# Fitting a nanobody to an Lrp/AsnC family transcriptional regulator

How can one binder cover greasy side chains while accommodating the charges and backbone groups beside them? That is the problem at this site on an Lrp/AsnC family transcriptional regulator, where a helix rich in charged residues lies next to strands of mixed polarity.

Target sequence: MDRIDEAILKHLSINARAPVNQIAGEVGLSPSACTRRIQALEASGHIQGYSARLGLRRLGYSVTAMVDITLGTEVDEDLARFEAAVGQIDGIVECALVSGGYDYRLKVLCRDLDDYERLHREAMGRLPGVVKISSSFVLRSVPTRSEADALFGGAR

Starting nanobody: QVQLVESGGGLVQAGGSLRLSCAVSGRIPDSSLIGWFRQAPGKEREFVATIIWGADSTLYADSVKGRFTISRDTAKNMVFLQMNSLKIEDTALYYCAVVSFDAIYGGPSESDDDYWGQGTQVTVSS

Co-folded model of the target and the binder:
């Protein structure tokens, strides 16, 4: 992967709908050469996909919870059972095994706090192996640099 | 150090109304849940209502939905519980508290971030 590939990744990370001829012009390639590079980045897995950023509040989702989960035991089969059960819960949109004072961190989207209470009681409270759940509520999201800025921000 | 002082309790006839106040001294994280619990004689302390300190999100126990309204004034560091259509079974010692969400299900937790007032008595007579 060279500097042109990095510039392509940066442009796509900002606007995946940018026309290929626009990206090509900005990185110094013909449109056909730029297309081939994008296809190679997709094939190699440097680009894993494309998606829209959703306006959750406008879509009626006013509660985002960050949830710390502690399990009673941490053998591989117990982790797999927990992760499989998490996969069946629609409101859980991120789940990460973490190092530190708890085992998993979840991101949960709900319409309101009543909806979260129901999900907490009926679904998360029934997850296998859970001994502690700690909920924190996102009050606002703070704008940050993109992944591309972090990875490629110093590149020309 | 957070201190919570409840006021506004008293004797009221069934069907009446009462407004509880909770004065907060000290700093509360904006993500904290602050609200009201109650304990009737011989019963376990139970959740009544809560609000996220930094937001307008509220949660009510089923037994008080539609009758009680929680609100807060962050400029004055105060939380309120407007209690309407009071019933005899609402008689209890009412506590203002800052608790984790998990304390709503299992009652008060022993955590460094949990704070409780001393309570204000509400007595509903027939």
């Amino acid at each position: 992967m060279d500097r042109i590939d990095e510039a392509i990744l940066k442009h796509l990370s900002i606007n995946a709908r940018a026309p290929v001829n626009q990206i090509a012009g900005e990185v110094g390639l013909s449109p056909s050469a730029c297309t081939r590079r994008i296809q190679a980045l997709e094939a190699s897995g440097h680009i894993q996909g494309y998606s829209a950023r959703l306006g959750l509040r406008r879509l009626g989702y006013s509660v985002t919870a960050m949830v710390d989960i502690t399990l009673g035991t941490e053998v591989d089969e117990d982790l797999a059972r927990f992760e499989a059960a998490v996969g069946q819960i629609d409101g859980i949109v991120e789940c990460a095994l973490v190092s530190g004072g708890y085992d998993y961190r979840l991101k949960v989207l709900c319409r309101d706090l009543d909806d979260y209470e129901r999900l907490h009681r009926e679904a998360m409270g029934r997850l296998p192996g859970v001994v502690k759940i700690s909920s924190s509520f996102v009050l606002r999201s703070v704008p940050t640099r993109s992944e591309a800025d972090a990875l490629f921000g110093g590149a020309r | 150090q957070v201190q919570l002082v409840e006021s506004g309790g008293g004797l009221v006839q069934a069907g009446g109304s009462l407004r509880l106040s909770c004065a907060v001294s000290g700093r509360i994280p904006d993500s904290s849940l602050i609200g009201w619990f109650r304990q009737a004689p011989g019963k376990e302390r139970e959740f009544v209502a809560t609000i996220i300190w930094g937001a307008d999100s509220t949660l009510y126990a089923d037994s008080v939905k539609g009758r009680f309204t929680i609100s807060r004034d962050t400029a004055k560091n105060m939380v309120f519980l407007q209690m309407n259509s009071l019933k005899i079974e609402d008689t209890a010692l009412y506590y203002c508290a800052v608790v984790s969400f998990d304390a709503i299900y299992g009652g008060p937790s022993e955590s460094d971030d949990d704070y409780w007032g001393q309570g204000t008595q509400v007595t509903v007579s027939s």

Numbering is sequential along each chain rather than by antibody convention. Every structure here, like every gain, loss or lack of change, is a computational estimate rather than a measurement. Each mutant is built from, and compared with, the best design so far.

## CDR3 and the target helix

The binder's Phe101 rests against target Tyr116, Glu117, His120 and Phe137, while its Asp102 hydrogen-bonds to His120 and touches Ile133. What does Phe101→Leu/Asp102→Phe do?

It is predicted to impair binding, and no reliable bound arrangement emerges. Losing the ring at 101 or the polar group at 102 could be responsible; this pair cannot tell us which.

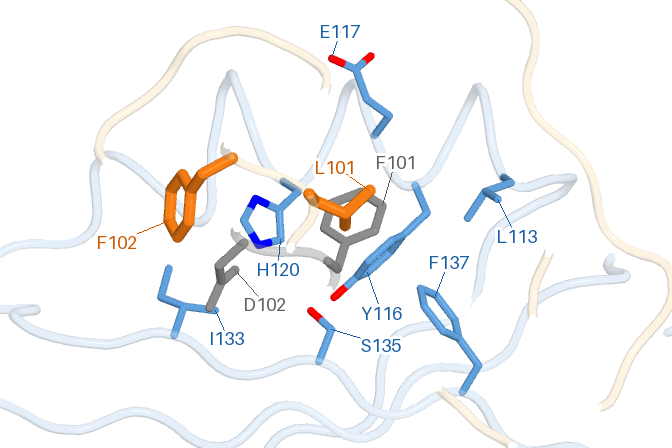
Phe101→Leu/Asp102→Phe, with old side chains gray, new ones orange and target residues, including Tyr116, His120 and Phe137, blue. The close-ups each come from a single predicted structure, whose polar contacts are dashed; the text follows the consensus of the predictions, so the two can differ.

What if Asp102→Ser alone replaces the carboxylate bonded to target His120?

Predicted binding is essentially unchanged. Ser102 only grazes His120, but binder Tyr105 now hydrogen-bonds to that histidine and lies against it and Arg121, perhaps compensating. The mutation is not kept.

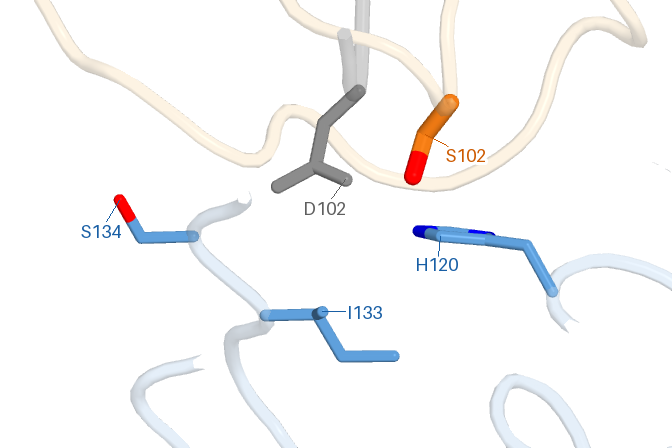
Asp102→Ser beside target His120, Ile133 and Ser134.

Binder Glu110 has no lasting contact with the target. Does reversing its charge with Glu110→Arg matter?

The expected effect is neutral, so glutamate stays. Arg110 also finds no steady partner, which probably explains the tolerance, although binder Tyr105 gains a hydrogen bond to the backbone of target Glu117.

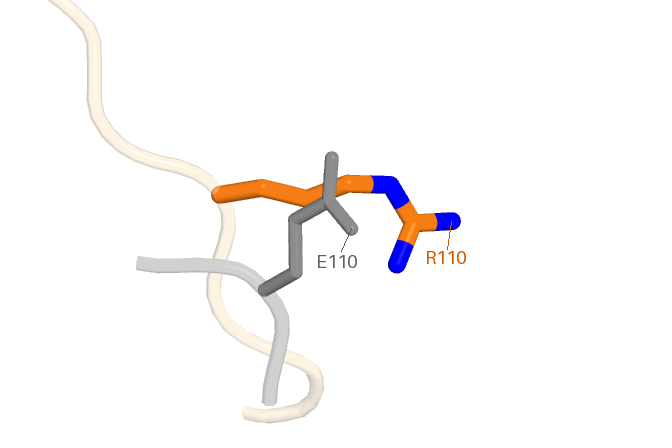
Glu110→Arg, with no target residue near enough to draw.

How does Phe101→Met fare, replacing the ring that meets target Tyr116, Glu117, His120 and Phe137?

Modelled binding holds level, and the starting design stands. Met101 keeps the helix contacts, while binder Ser31 settles against Phe137. Binder Tyr105 takes over the His120 hydrogen bond from Asp102, which also leaves target Ile133. Flexible methionine apparently covers the helix adequately.

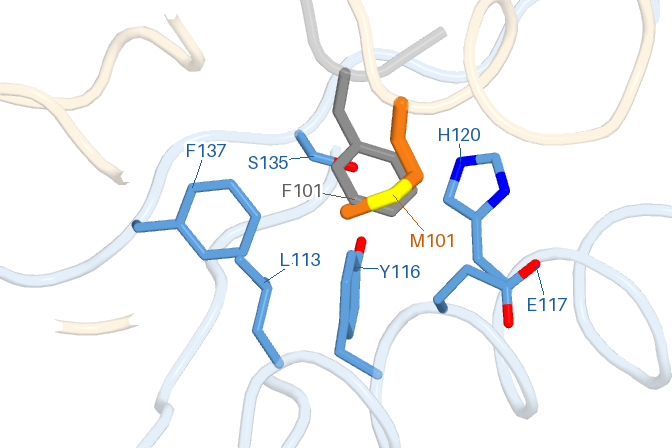
Phe101→Met among target Tyr116, Glu117, His120 and Phe137.

## Around the helix and its neighboring strands

In CDR2, Leu59 lies against target Leu113, Asp114 and Glu117. What follows from the isomer swap Leu59→Ile?

The result is a predicted loss, with no dependable structure to inspect. Both residues are similarly hydrophobic, so branching nearer the backbone may spoil the fit.

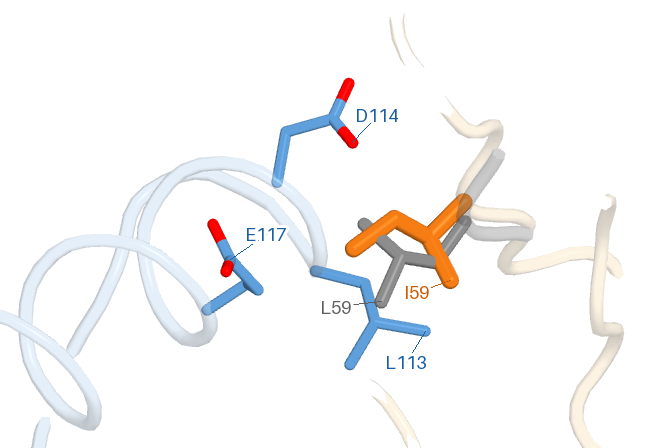
Leu59→Ile facing target Leu113, Asp114 and Glu117.

Binder Asp102 touches both polar His120 and nonpolar Ile133 on the target. How does the site respond to Asp102→Leu?

This mutant is expected to be a weaker binder, and its placement is uncertain. Since serine is tolerated, the position seems to need a small or polar residue more than a charge.

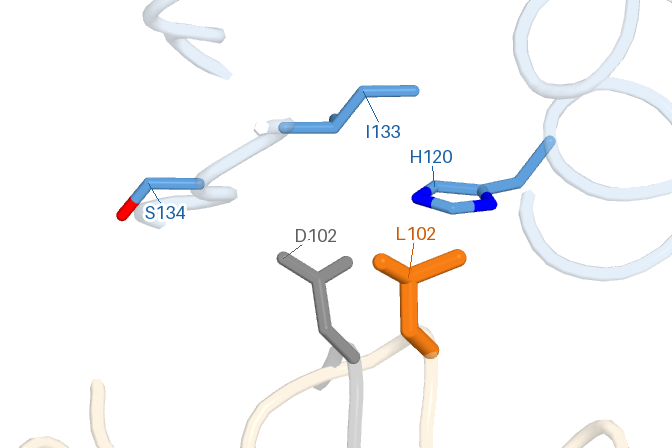
Asp102→Leu near target His120, Ile133 and Ser134.

Leu33 in CDR1 contacts target Phe137, and Ser57 in CDR2 contacts target Leu113. What comes of shifting hydrophobic bulk between the loops with Leu33→Ser/Ser57→Val?

A loss is predicted, and the new contacts are unresolved. Serine may leave Phe137 poorly covered, but valine could equally crowd Leu113.

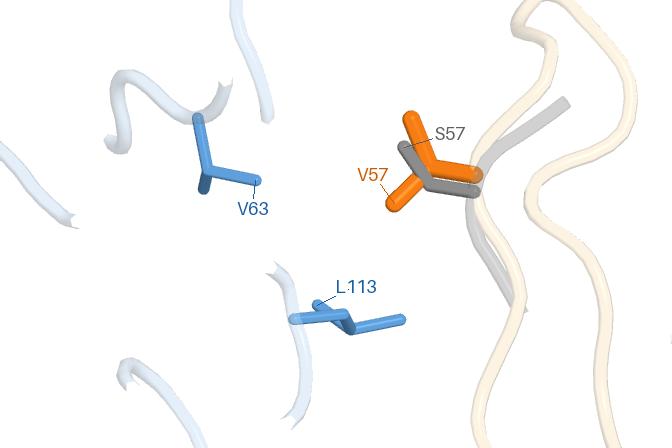
The Ser57→Val mutation with target Val63 and Leu113.

Binder Gly54 brushes target Leu139, while Leu59 meets the helix at Leu113, Asp114 and Glu117. What about Gly54→Asp/Leu59→Tyr?

Together they are predicted to impair binding, leaving no trustworthy model of the complex. The loop may need glycine's flexibility, or tyrosine may be too bulky against the helix.

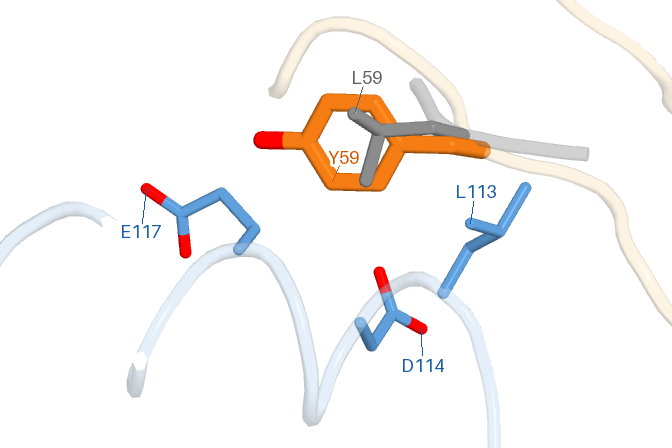
The Leu59→Tyr mutation with target Leu113, Asp114 and Glu117.

Binder Ser31 only skims target Phe137 and Leu139, and Leu59 adjoins the target's acidic Asp114 and Glu117. How does Ser31→Leu/Leu59→Arg turn out?

Weaker binding is expected. Arginine could in principle pair with those acids, but no convincing arrangement shows it doing so. Losing leucine's fit at 59 is plausible, though added bulk at 31 may contribute.

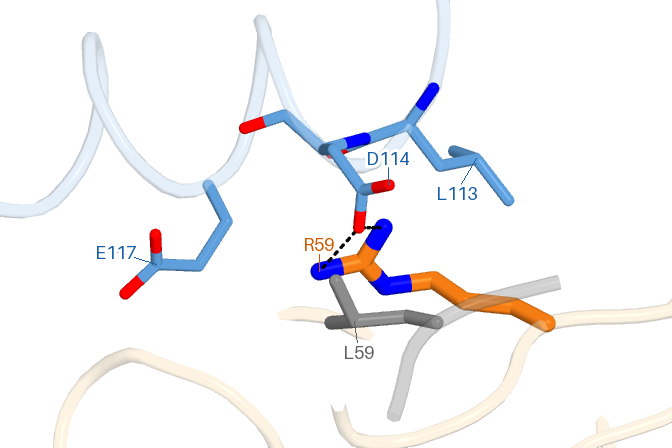
The Leu59→Arg mutation with target Leu113, Asp114 and Glu117.

What does Phe101→Leu do by itself, where the binder's ring spans the target helix and Phe137?

It brings a predicted loss, without a well-defined complex. Methionine is tolerated here, so hydrophobicity alone seems insufficient: branched leucine may lack the necessary reach or shape.

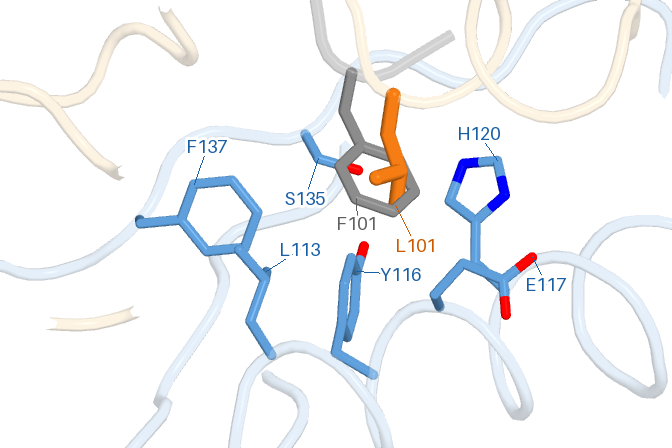
Phe101→Leu among target Tyr116, Glu117, His120 and Phe137.

Phe101→Tyr retains the ring that touches target Tyr116, Glu117, His120 and Phe137. What is the effect of its added hydroxyl?

The mutation is predicted to impair binding. Its contacts cannot be assigned, but the hydroxyl may lack room or become buried without a partner.

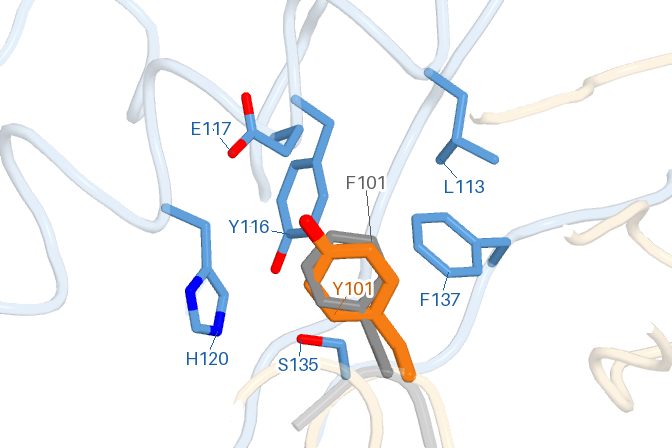
Phe101→Tyr with target Leu113, Tyr116, His120 and Phe137.

How does Leu59→Met perform, setting an unbranched chain where leucine contacts target Leu113, Asp114 and Glu117?

This mutant is expected to be a weaker binder and cannot be placed reliably. Alongside the isoleucine result, that suggests a preference for leucine's particular shape. The starting nanobody remains the best design so far.

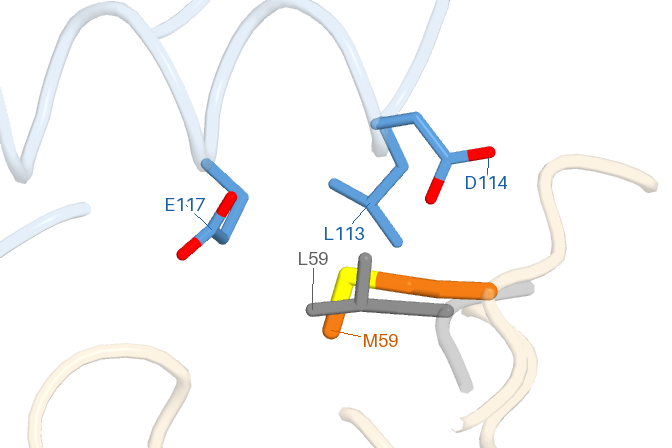
Leu59→Met against target Leu113, Asp114 and Glu117.

## CDR3 around the target's His120

Binder Phe101 contacts the target helix and Phe137, whereas Tyr105 has no consistent partner. What happens with Phe101→Met/Tyr105→Thr?

The pair gives a predicted gain and becomes the best design so far. Met101 covers target Tyr116, Glu117 and His120. Thr105 nestles against Glu117, His120 and Arg121 and hydrogen-bonds to His120, while binder Asp102 loses touch with target Ile133. Because methionine alone is neutral, threonine appears to supply the advantage in this setting, perhaps by seating a hydroxyl against the helix with less bulk.

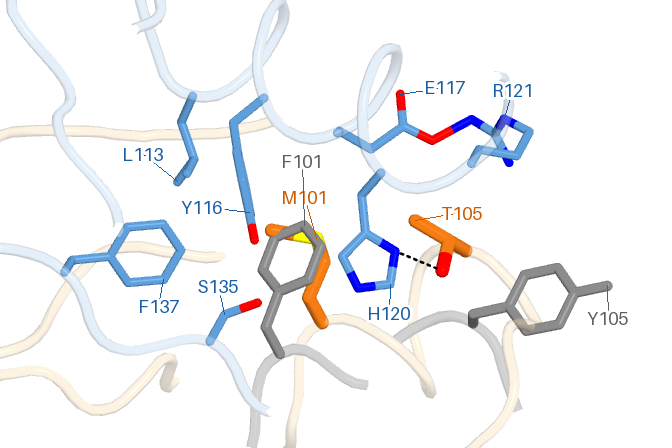
Phe101→Met/Tyr105→Thr along target Tyr116, Glu117, His120 and Arg121.

Binder Met101 now lies on target Tyr116, Glu117 and His120. With Thr105 present, what does the reversal Met101→Phe do?

It is predicted to impair binding, and the bound arrangement becomes uncertain, so methionine stays. The positions seem coupled: a rigid ring suits the Tyr105 design but may keep Thr105 from settling against the helix.

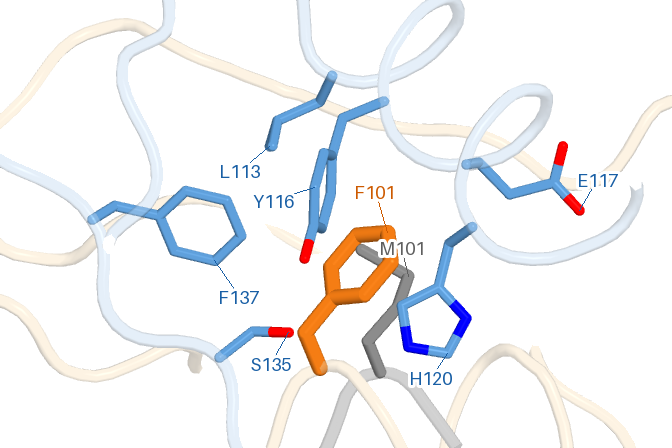
Met101→Phe beside target Tyr116, Glu117, His120 and Phe137.

Binder Asp102 still hydrogen-bonds to target His120. How does Asp102→Ser fare in this setting?

Here it is predicted to improve binding, and it is carried forward. Ser102 makes only glancing contact with target His120 and Ile133, so the contacts do not explain the gain. Possibly, with Thr105 engaging His120, the carboxylate no longer repays the cost of shedding water.

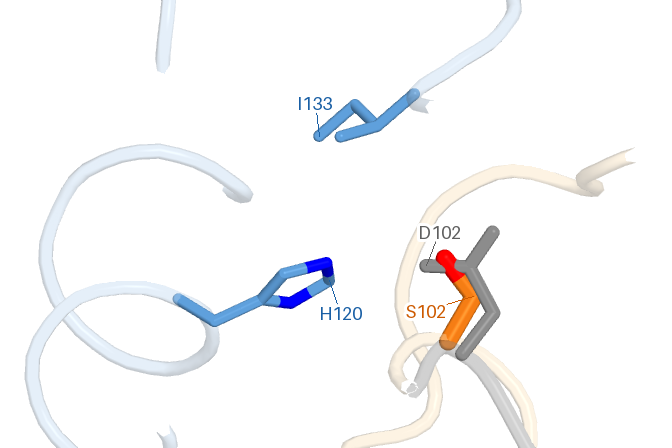
Asp102→Ser next to target His120 and Ile133.

## Along the target strand

In CDR1, Ser31 and Leu33 both lean on target Phe137. What results from Ser31→Tyr/Leu33→Met?

The pair produces a predicted loss and is dropped. Met33 still reaches Phe137, but Tyr31 lies against target Ser136 instead. The fit around Phe137 may be looser, though neither mutation can be blamed alone.

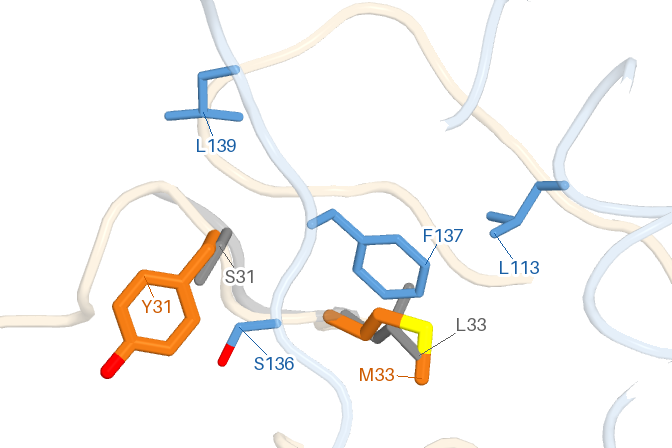
Ser31→Tyr/Leu33→Met near target Ser136, Phe137 and Leu139.

Ser100 in CDR3 makes no persistent target contact. What does Ser100→Asp change?

The mutant is expected to be a stronger binder, and the mutation is kept. Asp100 touches target Ser134 and hydrogen-bonds to the backbone of Ser135. Binder Ser102 gains a hydrogen bond to the backbone of target Ile133, while binder Ser57 leaves target Leu113. The longer side chain probably reaches a backbone NH and helps fasten CDR3 along the strand.

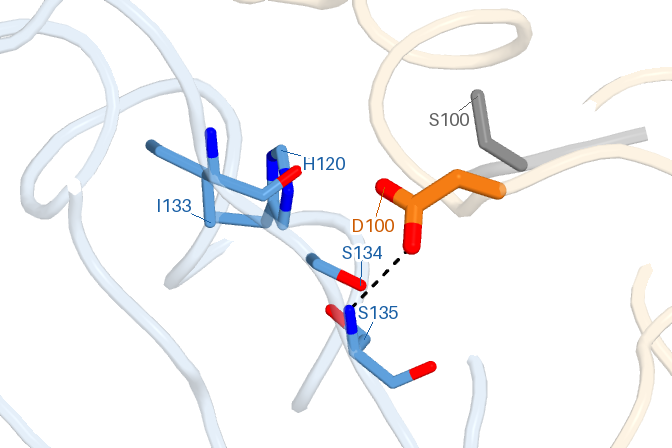
Ser100→Asp alongside target Ile133, Ser134 and Ser135.

## The whole interface

The best design overall carries Ser100→Asp/Phe101→Met/Asp102→Ser/Tyr105→Thr. It shows a large predicted gain over the start, with moderate confidence in its modelled interface.

Final nanobody: QVQLVESGGGLVQAGGSLRLSCAVSGRIPDSSLIGWFRQAPGKEREFVATIIWGADSTLYADSVKGRFTISRDTAKNMVFLQMNSLKIEDTALYYCAVVDMSAITGGPSESDDDYWGQGTQVTVSS

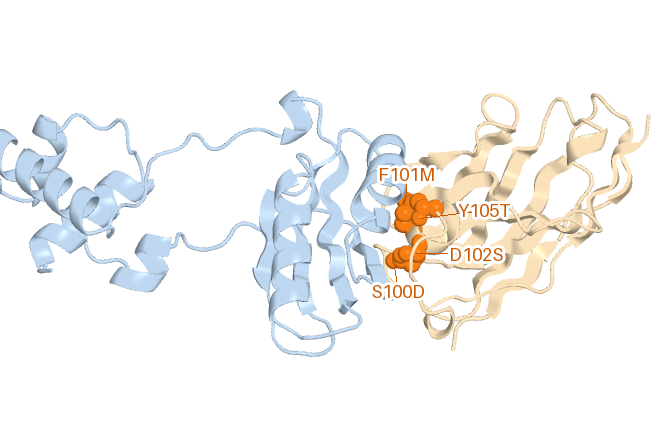
The final complex, with the target pale blue, the binder pale orange and side chains that differ from the start as orange spheres.

Against the target helix, the predictions favor leucine at binder position 59 and flexible methionine at 101, paired with compact, hydrogen-bonding threonine at 105. Along the strand, they favor short polar side chains that engage the target backbone: aspartate at 100 and serine at 102.

Other modelled contacts surround this core, though none is tested alone. Binder Ser31, Leu33 and Ile52 cover target Phe137, and binder Pro108 lies on Val130, Val131 and Ile133, pairing backbones with the last. Salt bridges join binder Lys65 to target Asp114 and binder Asp113 to target Lys132.

The predictions argue against even conservative replacements at 59, leucine or tyrosine at 101, phenylalanine at 101 once Thr105 is present, and hydrophobic bulk at 102.